Student: The site has an aspartate in a loop, between a proline and a short greasy stretch. What does an antibody make of that? The target is an actinomycete PPOX class probable F420-dependent enzyme of the Rv3369 family.

Target sequence: MVTFEQTAQFRRRIADTIVWLTTVTSTGKPAPKPVWFVFDGESFLIFSEPGALKMKHIDANPNVALHFNIAPDGEDVLVVSGTAEVVPDVLPSTAPGYLDKYEAHYPRIGHDRDSVDATYSAAIRVTPTRSWGF

Starting antibody Fv: VH: QVQLVQSGAEVKKPGSSVKVSCKAFGGTFSNYAFSWVRQAPGQGLEWMGRIIALAGVTNYAQKFQGRVTLIADKSTNTAYMELSSLRSEDTAVYYCAGRITFTPKWSRDIWGQGTMVTVSS VL: DIQMTQSPSSLSASVGDRVTITCRASQGVVKALAWYQQKPEKAPKSLIYAASNLDSGVPSRFSGSGSGTDFTLTISSLQPEDFATYYCQQAYYLPRTFGGGTKVEIK

Backbone model:
Amino acid sequence: MVTFEQTAQFRRRIADTIVWLTTVTSTGKPAPKPVWFVFDGESFLIFSEPGALKMKHIDANPNVALHFNIAPDGEDVLVVSGTAEVVPDVLPSTAPGYLDKYEAHYPRIGHDRDSVDATYSAAIRVTPTRSWGF
Amino acid sequence: QVQLVQSGAEVKKPGSSVKVSCKAFGGTFSNYAFSWVRQAPGQGLEWMGRIIALAGVTNYAQKFQGRVTLIADKSTNTAYMELSSLRSEDTAVYYCAGRITFTPKWSRDIWGQGTMVTVSS
Amino acid sequence: DIQMTQSPSSLSASVGDRVTITCRASQGVVKALAWYQQKPEKAPKSLIYAASNLDSGVPSRFSGSGSGTDFTLTISSLQPEDFATYYCQQAYYLPRTFGGGTKVEIK
């Protein structure tokens, strides 16, 4: 891992549909989950149900990792580590770029704008600190 | 830093409505969530609802659902709280509080000075 | 709705004393917990956000700690200007909810 930099690879990968958020359980175990995200130029925004286990993990240990799916040929590897915090008063519908990126997918998952805001009301900000990739 | 200035005290009859204004000075109005909190005489703080100014998205405490309407008017940098079907139990000081959203820091609330609303027959 | 139980409801202390106020949430609110100070006939003032972060301009004798369900506000050396009522608020679930308040009186 090296100091995080917004490389050309990174800028391309923020268009990906999902990223894998790895949190640490109370017993020190990694727990990866695929999540939707946006990047606002400084940090990632991820939205969760308030009762989800990842929220308890972040509360106890804010250290997280984000990794992207690799290309089919095993290339385009990117891993970002950082710290997570919960931020109030941030919703999927009000986060810059979130609706543009995801709203067309809401019907497929049985949601609309209002129900996504109501269901995924816990906003997580991940501040990147280090990364590596090829 | 934003400063919030609220409208003056009001005396209302039961069954009427009140609309309290909260004008923001400084900062960028659209970057704020505005919460409304009331305090009856001698009592604690009670959260009523919140509006996110950028998109007008609101959430209300269930106790006030159907009676409260929150508005964010970007053209005048003013948030409003309207409470209808007033009762004597609605006698309170009504506060607005602003919190920056979309910042890398989880921000503090800035509070208005409060607006006394008295409901009496 | 998340109940916020604040203790004690009131206390008396002398200038220079260490004061501890607690706040317990009925469900985990992670670190989405704020503390406010309110003096008589004044609006509340923000002291602490995110459980432990001191707001700008707040004296360093104030500190906050905790996560999940159990939170503490500490005043390390009480000053005459610190007599006030203190409130916690959880900002994780909607509706937001306040603790019942703790009145701090100077002897």

Tutor: Numbering sequentially along each chain, that aspartate is target D89. It forms salt bridges with heavy R50, heavy R99 and light R96. Nearby, the heavy chain covers target L91, T94 and P96, while the light chain reaches P50, M55, D59 and V86. Every structure and outcome here is computed, and none is measured.

Student: Does heavy R99K+F102Y help, hurt or do neither?

Tutor: It is predicted to hurt badly, with no reliable binding pose. Heavy R99 lies against target P88 as well as pairing with D89, and heavy F102 covers T94 and P96. Lysine keeps the charge but lacks arginine's flat, forked tip, and tyrosine adds a polar hydroxyl. Either swap could be responsible.

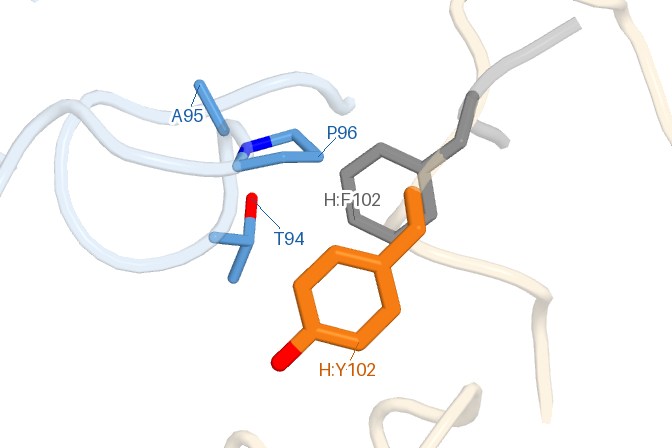
Heavy F102Y beside target T94, A95 and P96, with the old side chain gray, the new one orange and target residues blue. In every panel, a dashed line is a polar contact in that particular model; the text follows the consensus of the predictions, so the two can differ.

Student: What is the net effect of heavy R99I + light V30H?

Tutor: A large predicted loss, and again the pose is uncertain. Isoleucine cannot form a salt bridge with target D89. Light V30 fits against target D59 and V86, where histidine may be too bulky or polar.

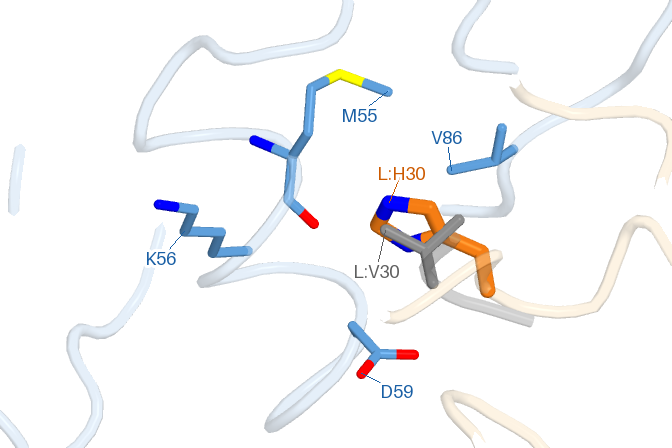
Light V30H near target M55, K56, D59 and V86.

Student: Where does heavy V57R + light V30R+Y92V stand against the running best?

Tutor: Behind it, in the predictions. Heavy R57 keeps valine's contact with target L91, adds A118 and hydrogen-bonds to the D114 backbone. Light R30 gives up V86 but bonds to the backbone of I58 and A84, and heavy K105 gains a salt bridge with E42.

However, light Y92 rests against target P50, M55, V86 and A122 and hydrogen-bonds to the P50 backbone, whereas valine only grazes V86. Heavy P104 and light K31 also lose hydrogen bonds. The new polar contacts plausibly fail to repay these losses.

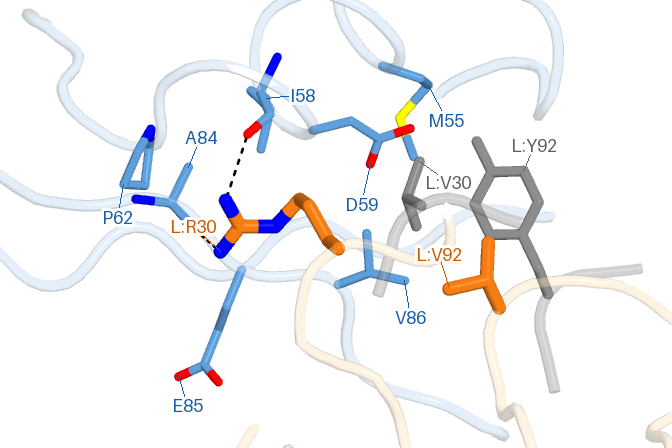
Light V30R+Y92V among target M55, I58, D59, A84 and V86.

Student: Is binding enhanced by heavy R99G+T101F?

Tutor: No, it is predicted to be greatly diminished, with no dependable pose. Glycine removes the side chain that meets target P88 and D89, and phenylalanine may crowd the aspartate where the small heavy T101 sits.

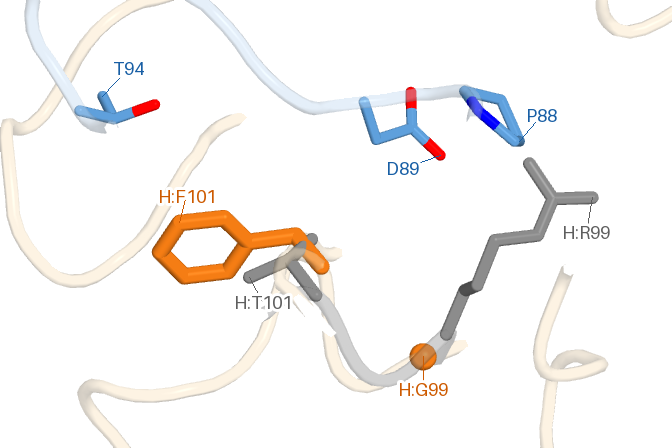
Heavy R99G+T101F laid onto the earlier design's pose, near target P88, D89 and T94.

Student: How does heavy I52T + light R96K affect the bound state?

Tutor: The modelled bound state is strongly destabilised and has no clear geometry. Heavy I52 leans on target L91 and T94, and threonine offers less greasy surface. Lysine at light 96 could still pair with D89, though with a different reach. Their effects cannot be separated.

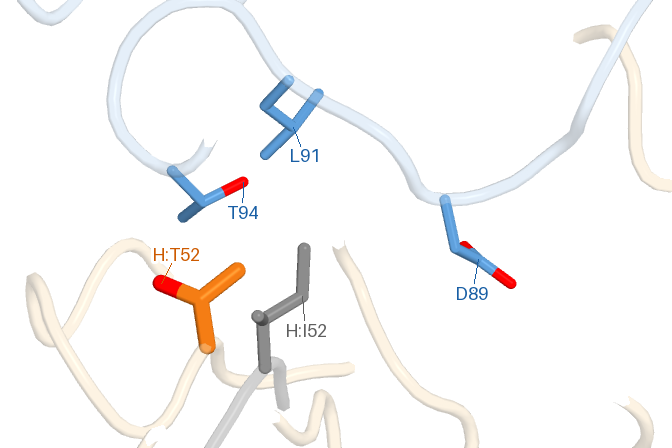
Heavy I52T beside target D89, L91 and T94.

Student: Would heavy K105R+W106I + light Y92L be a step backward?

Tutor: Yes, predicted binding worsens sharply, leaving no trustworthy pose. Two broad rings go at once: heavy W106 against target P88, and light Y92 across the patch around M55. Smaller aliphatic side chains probably cover these surfaces poorly. Heavy K105 has only a faint contact with target R125.

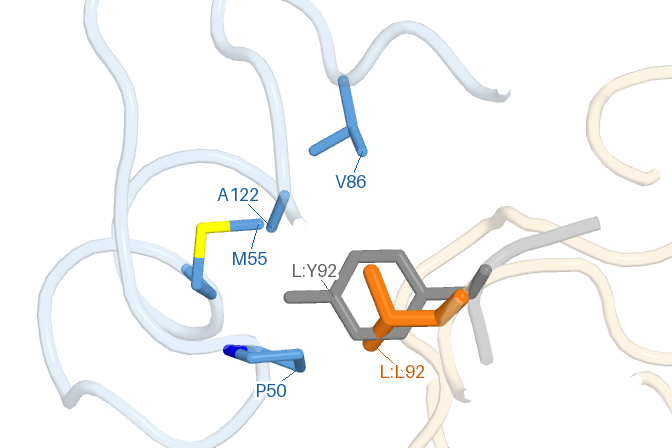
Light Y92L among target P50, M55, V86 and A122.

Student: How would you rate heavy R99V+T101Y + light K31N?

Tutor: It is expected to hurt severely, and its placement is unresolved. Heavy R99 and light K31 pair with target D89 and D59 respectively, and neither replacement is charged. Tyrosine also brings bulk beside D89.

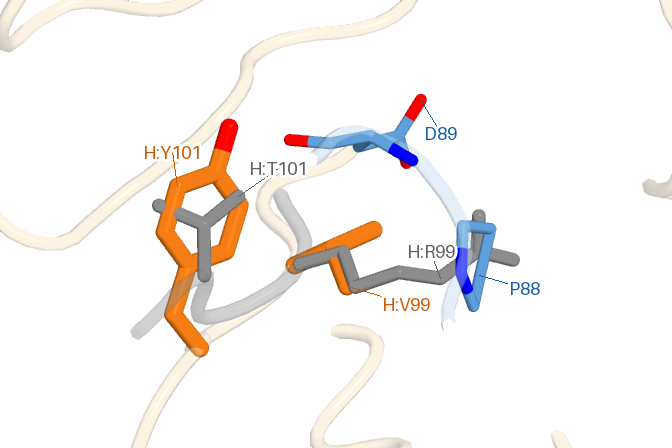
Heavy R99V+T101Y laid onto the earlier design's pose, beside target P88 and D89.

Student: What does heavy I52L + light Y93H do on balance?

Tutor: It gives a large predicted loss, without a credible pose. Leucine branches differently from isoleucine, which may spoil the fit to target L91 and T94. Histidine offers target P50 a smaller, more polar ring. The starting contacts don't readily explain so big a drop from such mild swaps.

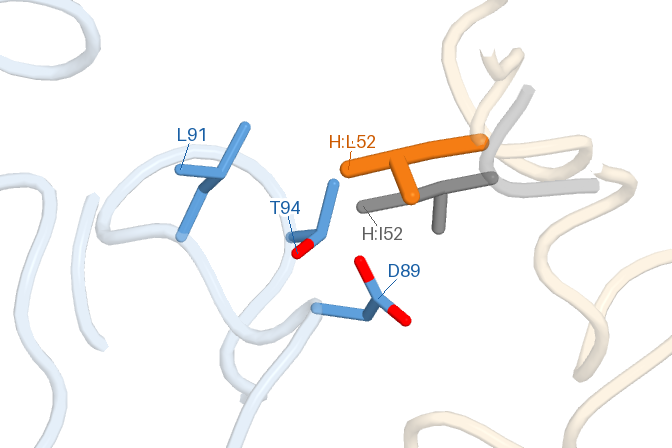
Heavy I52L near target D89, L91 and T94.

Student: Where does the heavy F102L+K105R mutant stand?

Tutor: About level in predicted binding, so the starting design remains the running best. Heavy L102 keeps target T94 but loses P96. Heavy R105 brings its positive charge close to target R125, and light G68 loses a backbone hydrogen bond to D59. The pair seems tolerated, which suggests that heavy 102 need not be aromatic.

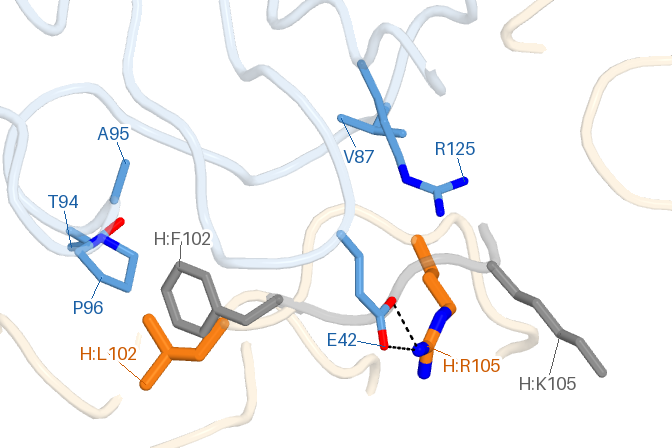
Heavy F102L+K105R with target E42, T94, P96 and R125.

Student: Does heavy K105P + light A91G enhance binding?

Tutor: No, predicted binding falls steeply and the pose becomes doubtful. Heavy K105 hardly meets the target, but proline could reshape its loop, where heavy T103 and P104 use their backbones to hydrogen-bond to target R125. Glycine removes the methyl that light A91 sets against target P88.

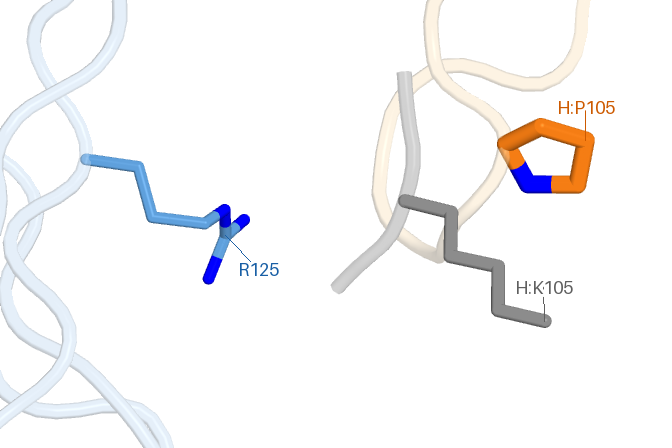
Heavy K105P near target R125.

Student: What happens to the bound state with heavy R99W+W106I + light Y93H?

Tutor: It is predicted to be much less stable, with no convincing arrangement. Tryptophan at heavy 99 cannot replace the charge facing target D89, while heavy 106 loses its ring against P88. The contact between light 93 and target P50 may suffer too.

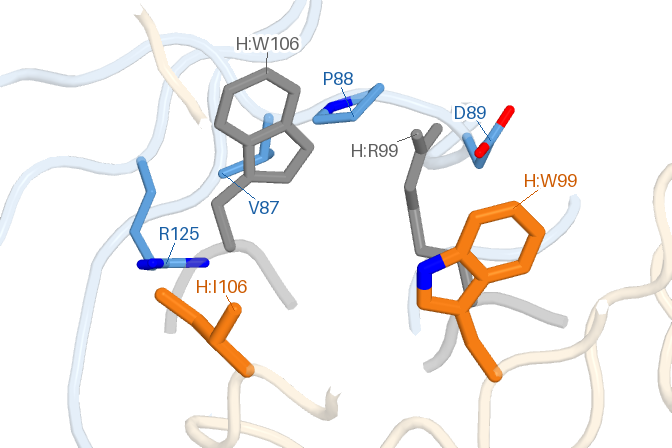
Heavy R99W+W106I laid onto the earlier design's pose, near target V87, P88, D89 and R125.

Student: Is heavy P104I+K105T + light V30A a step backward?

Tutor: Yes, a big one in the predictions, and no firm pose emerges. Heavy P104 bonds to target R125 through its backbone. Isoleucine has that carbonyl too, but proline's rigidity may be what positions it. Alanine at light 30 offers less surface to target D59 and V86.

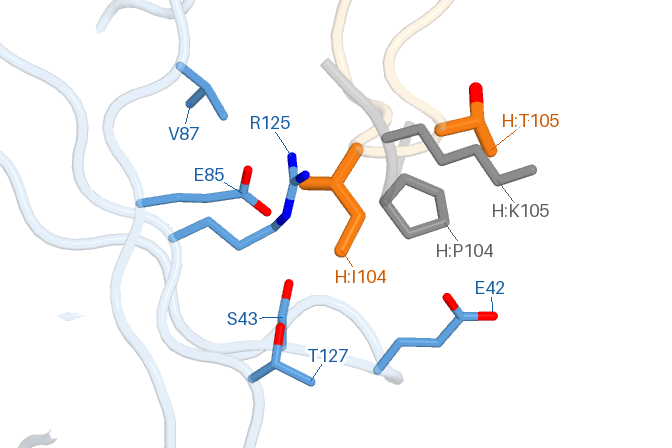
Heavy P104I+K105T laid onto the earlier design's pose, near target E42, S43, V87 and R125.

Student: Does light Y93L+R96H help, hurt or do neither?

Tutor: It is predicted to help, and becomes the running best. Light L93 keeps tyrosine's contact with target P50. Light H96 only brushes P88 and D89, giving up arginine's salt bridge, and light K31 loses its salt bridge with D59. These contacts don't explain the gain. Perhaps two heavy-chain arginines suffice for D89, or leucine suits P50 better, but neither swap is tested alone.

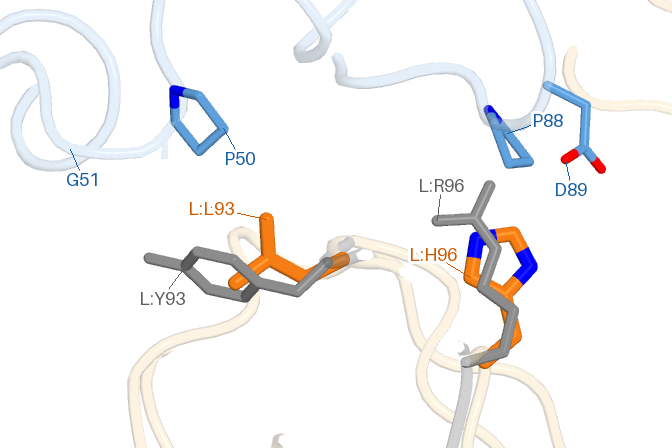
Light Y93L+R96H near target P50, G51, P88 and D89.

Student: What is the net effect of adding heavy L54I+F102L + light A32V?

Tutor: A predicted gain, so these swaps are carried forward too. Light A32 scarcely reaches target V86, whereas valine nestles against both V86 and P88. Heavy 102 contacts P96 with either side chain, and heavy 54 still just skims T94. Elsewhere, heavy V57 gains T94 and light K31 regains its salt bridge with D59, while heavy P104 loses some packing against R125. Filling the space at light 32 is an appealing explanation, though the three swaps arrive together.

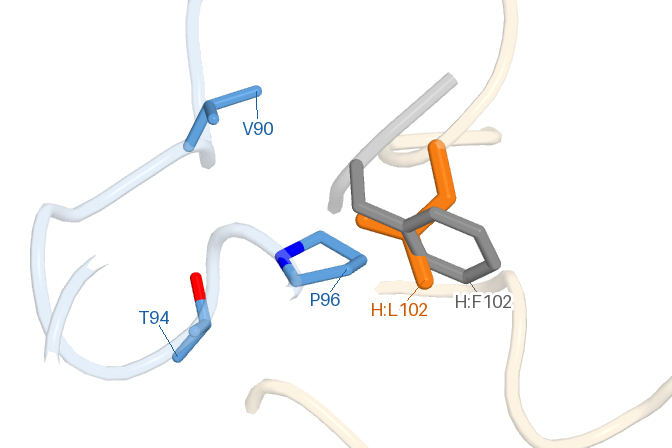
Heavy F102L beside target V90, T94 and P96.

Student: Which design is best overall?

Tutor: That one, with heavy L54I+F102L + light A32V+Y93L+R96H. Its modelled interface is confident, and its predicted binding is far better than the starting design's.

Final antibody Fv: VH: QVQLVQSGAEVKKPGSSVKVSCKAFGGTFSNYAFSWVRQAPGQGLEWMGRIIAIAGVTNYAQKFQGRVTLIADKSTNTAYMELSSLRSEDTAVYYCAGRITLTPKWSRDIWGQGTMVTVSS VL: DIQMTQSPSSLSASVGDRVTITCRASQGVVKVLAWYQQKPEKAPKSLIYAASNLDSGVPSRFSGSGSGTDFTLTISSLQPEDFATYYCQQAYLLPHTFGGGTKVEIK

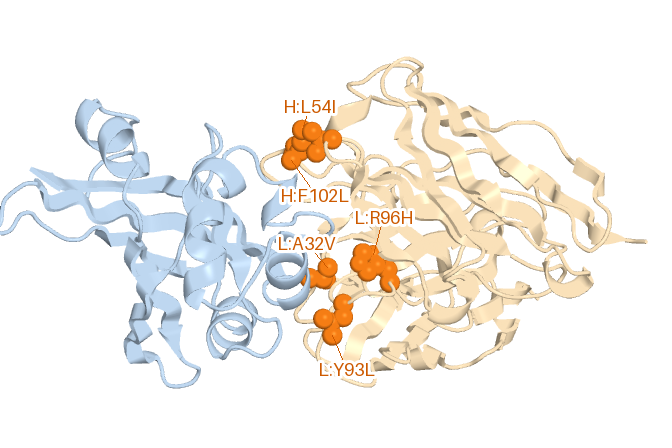
The whole final complex, with the target pale blue, the binder pale orange and the side chains that differ from the start as orange spheres.

Student: So what does this target want from a binder?

Tutor: The predictions favor arginines at heavy 50 and 99 around target D89, with compact heavy A33 and T101 alongside. A third arginine at light 96 appears dispensable. At the edges, they favor light K31 paired with target D59, and a heavy T103 and P104 backbone positioned for target R125.

The rest is mostly close nonpolar fit. Heavy W106, light A91 and light V32 meet target P88, and light Y92 spans P50, M55, V86 and A122. Light V30 adjoins V86, light L93 meets P50, heavy I52 covers L91 and T94, and heavy L102 meets P96.

The predictions argue against replacing heavy R99 or I52, shrinking heavy W106 or light Y92, putting a ring at heavy 101, or moving the proline in that loop. Each warning comes from mutants with several swaps, so it marks a suspect position without proving the cause.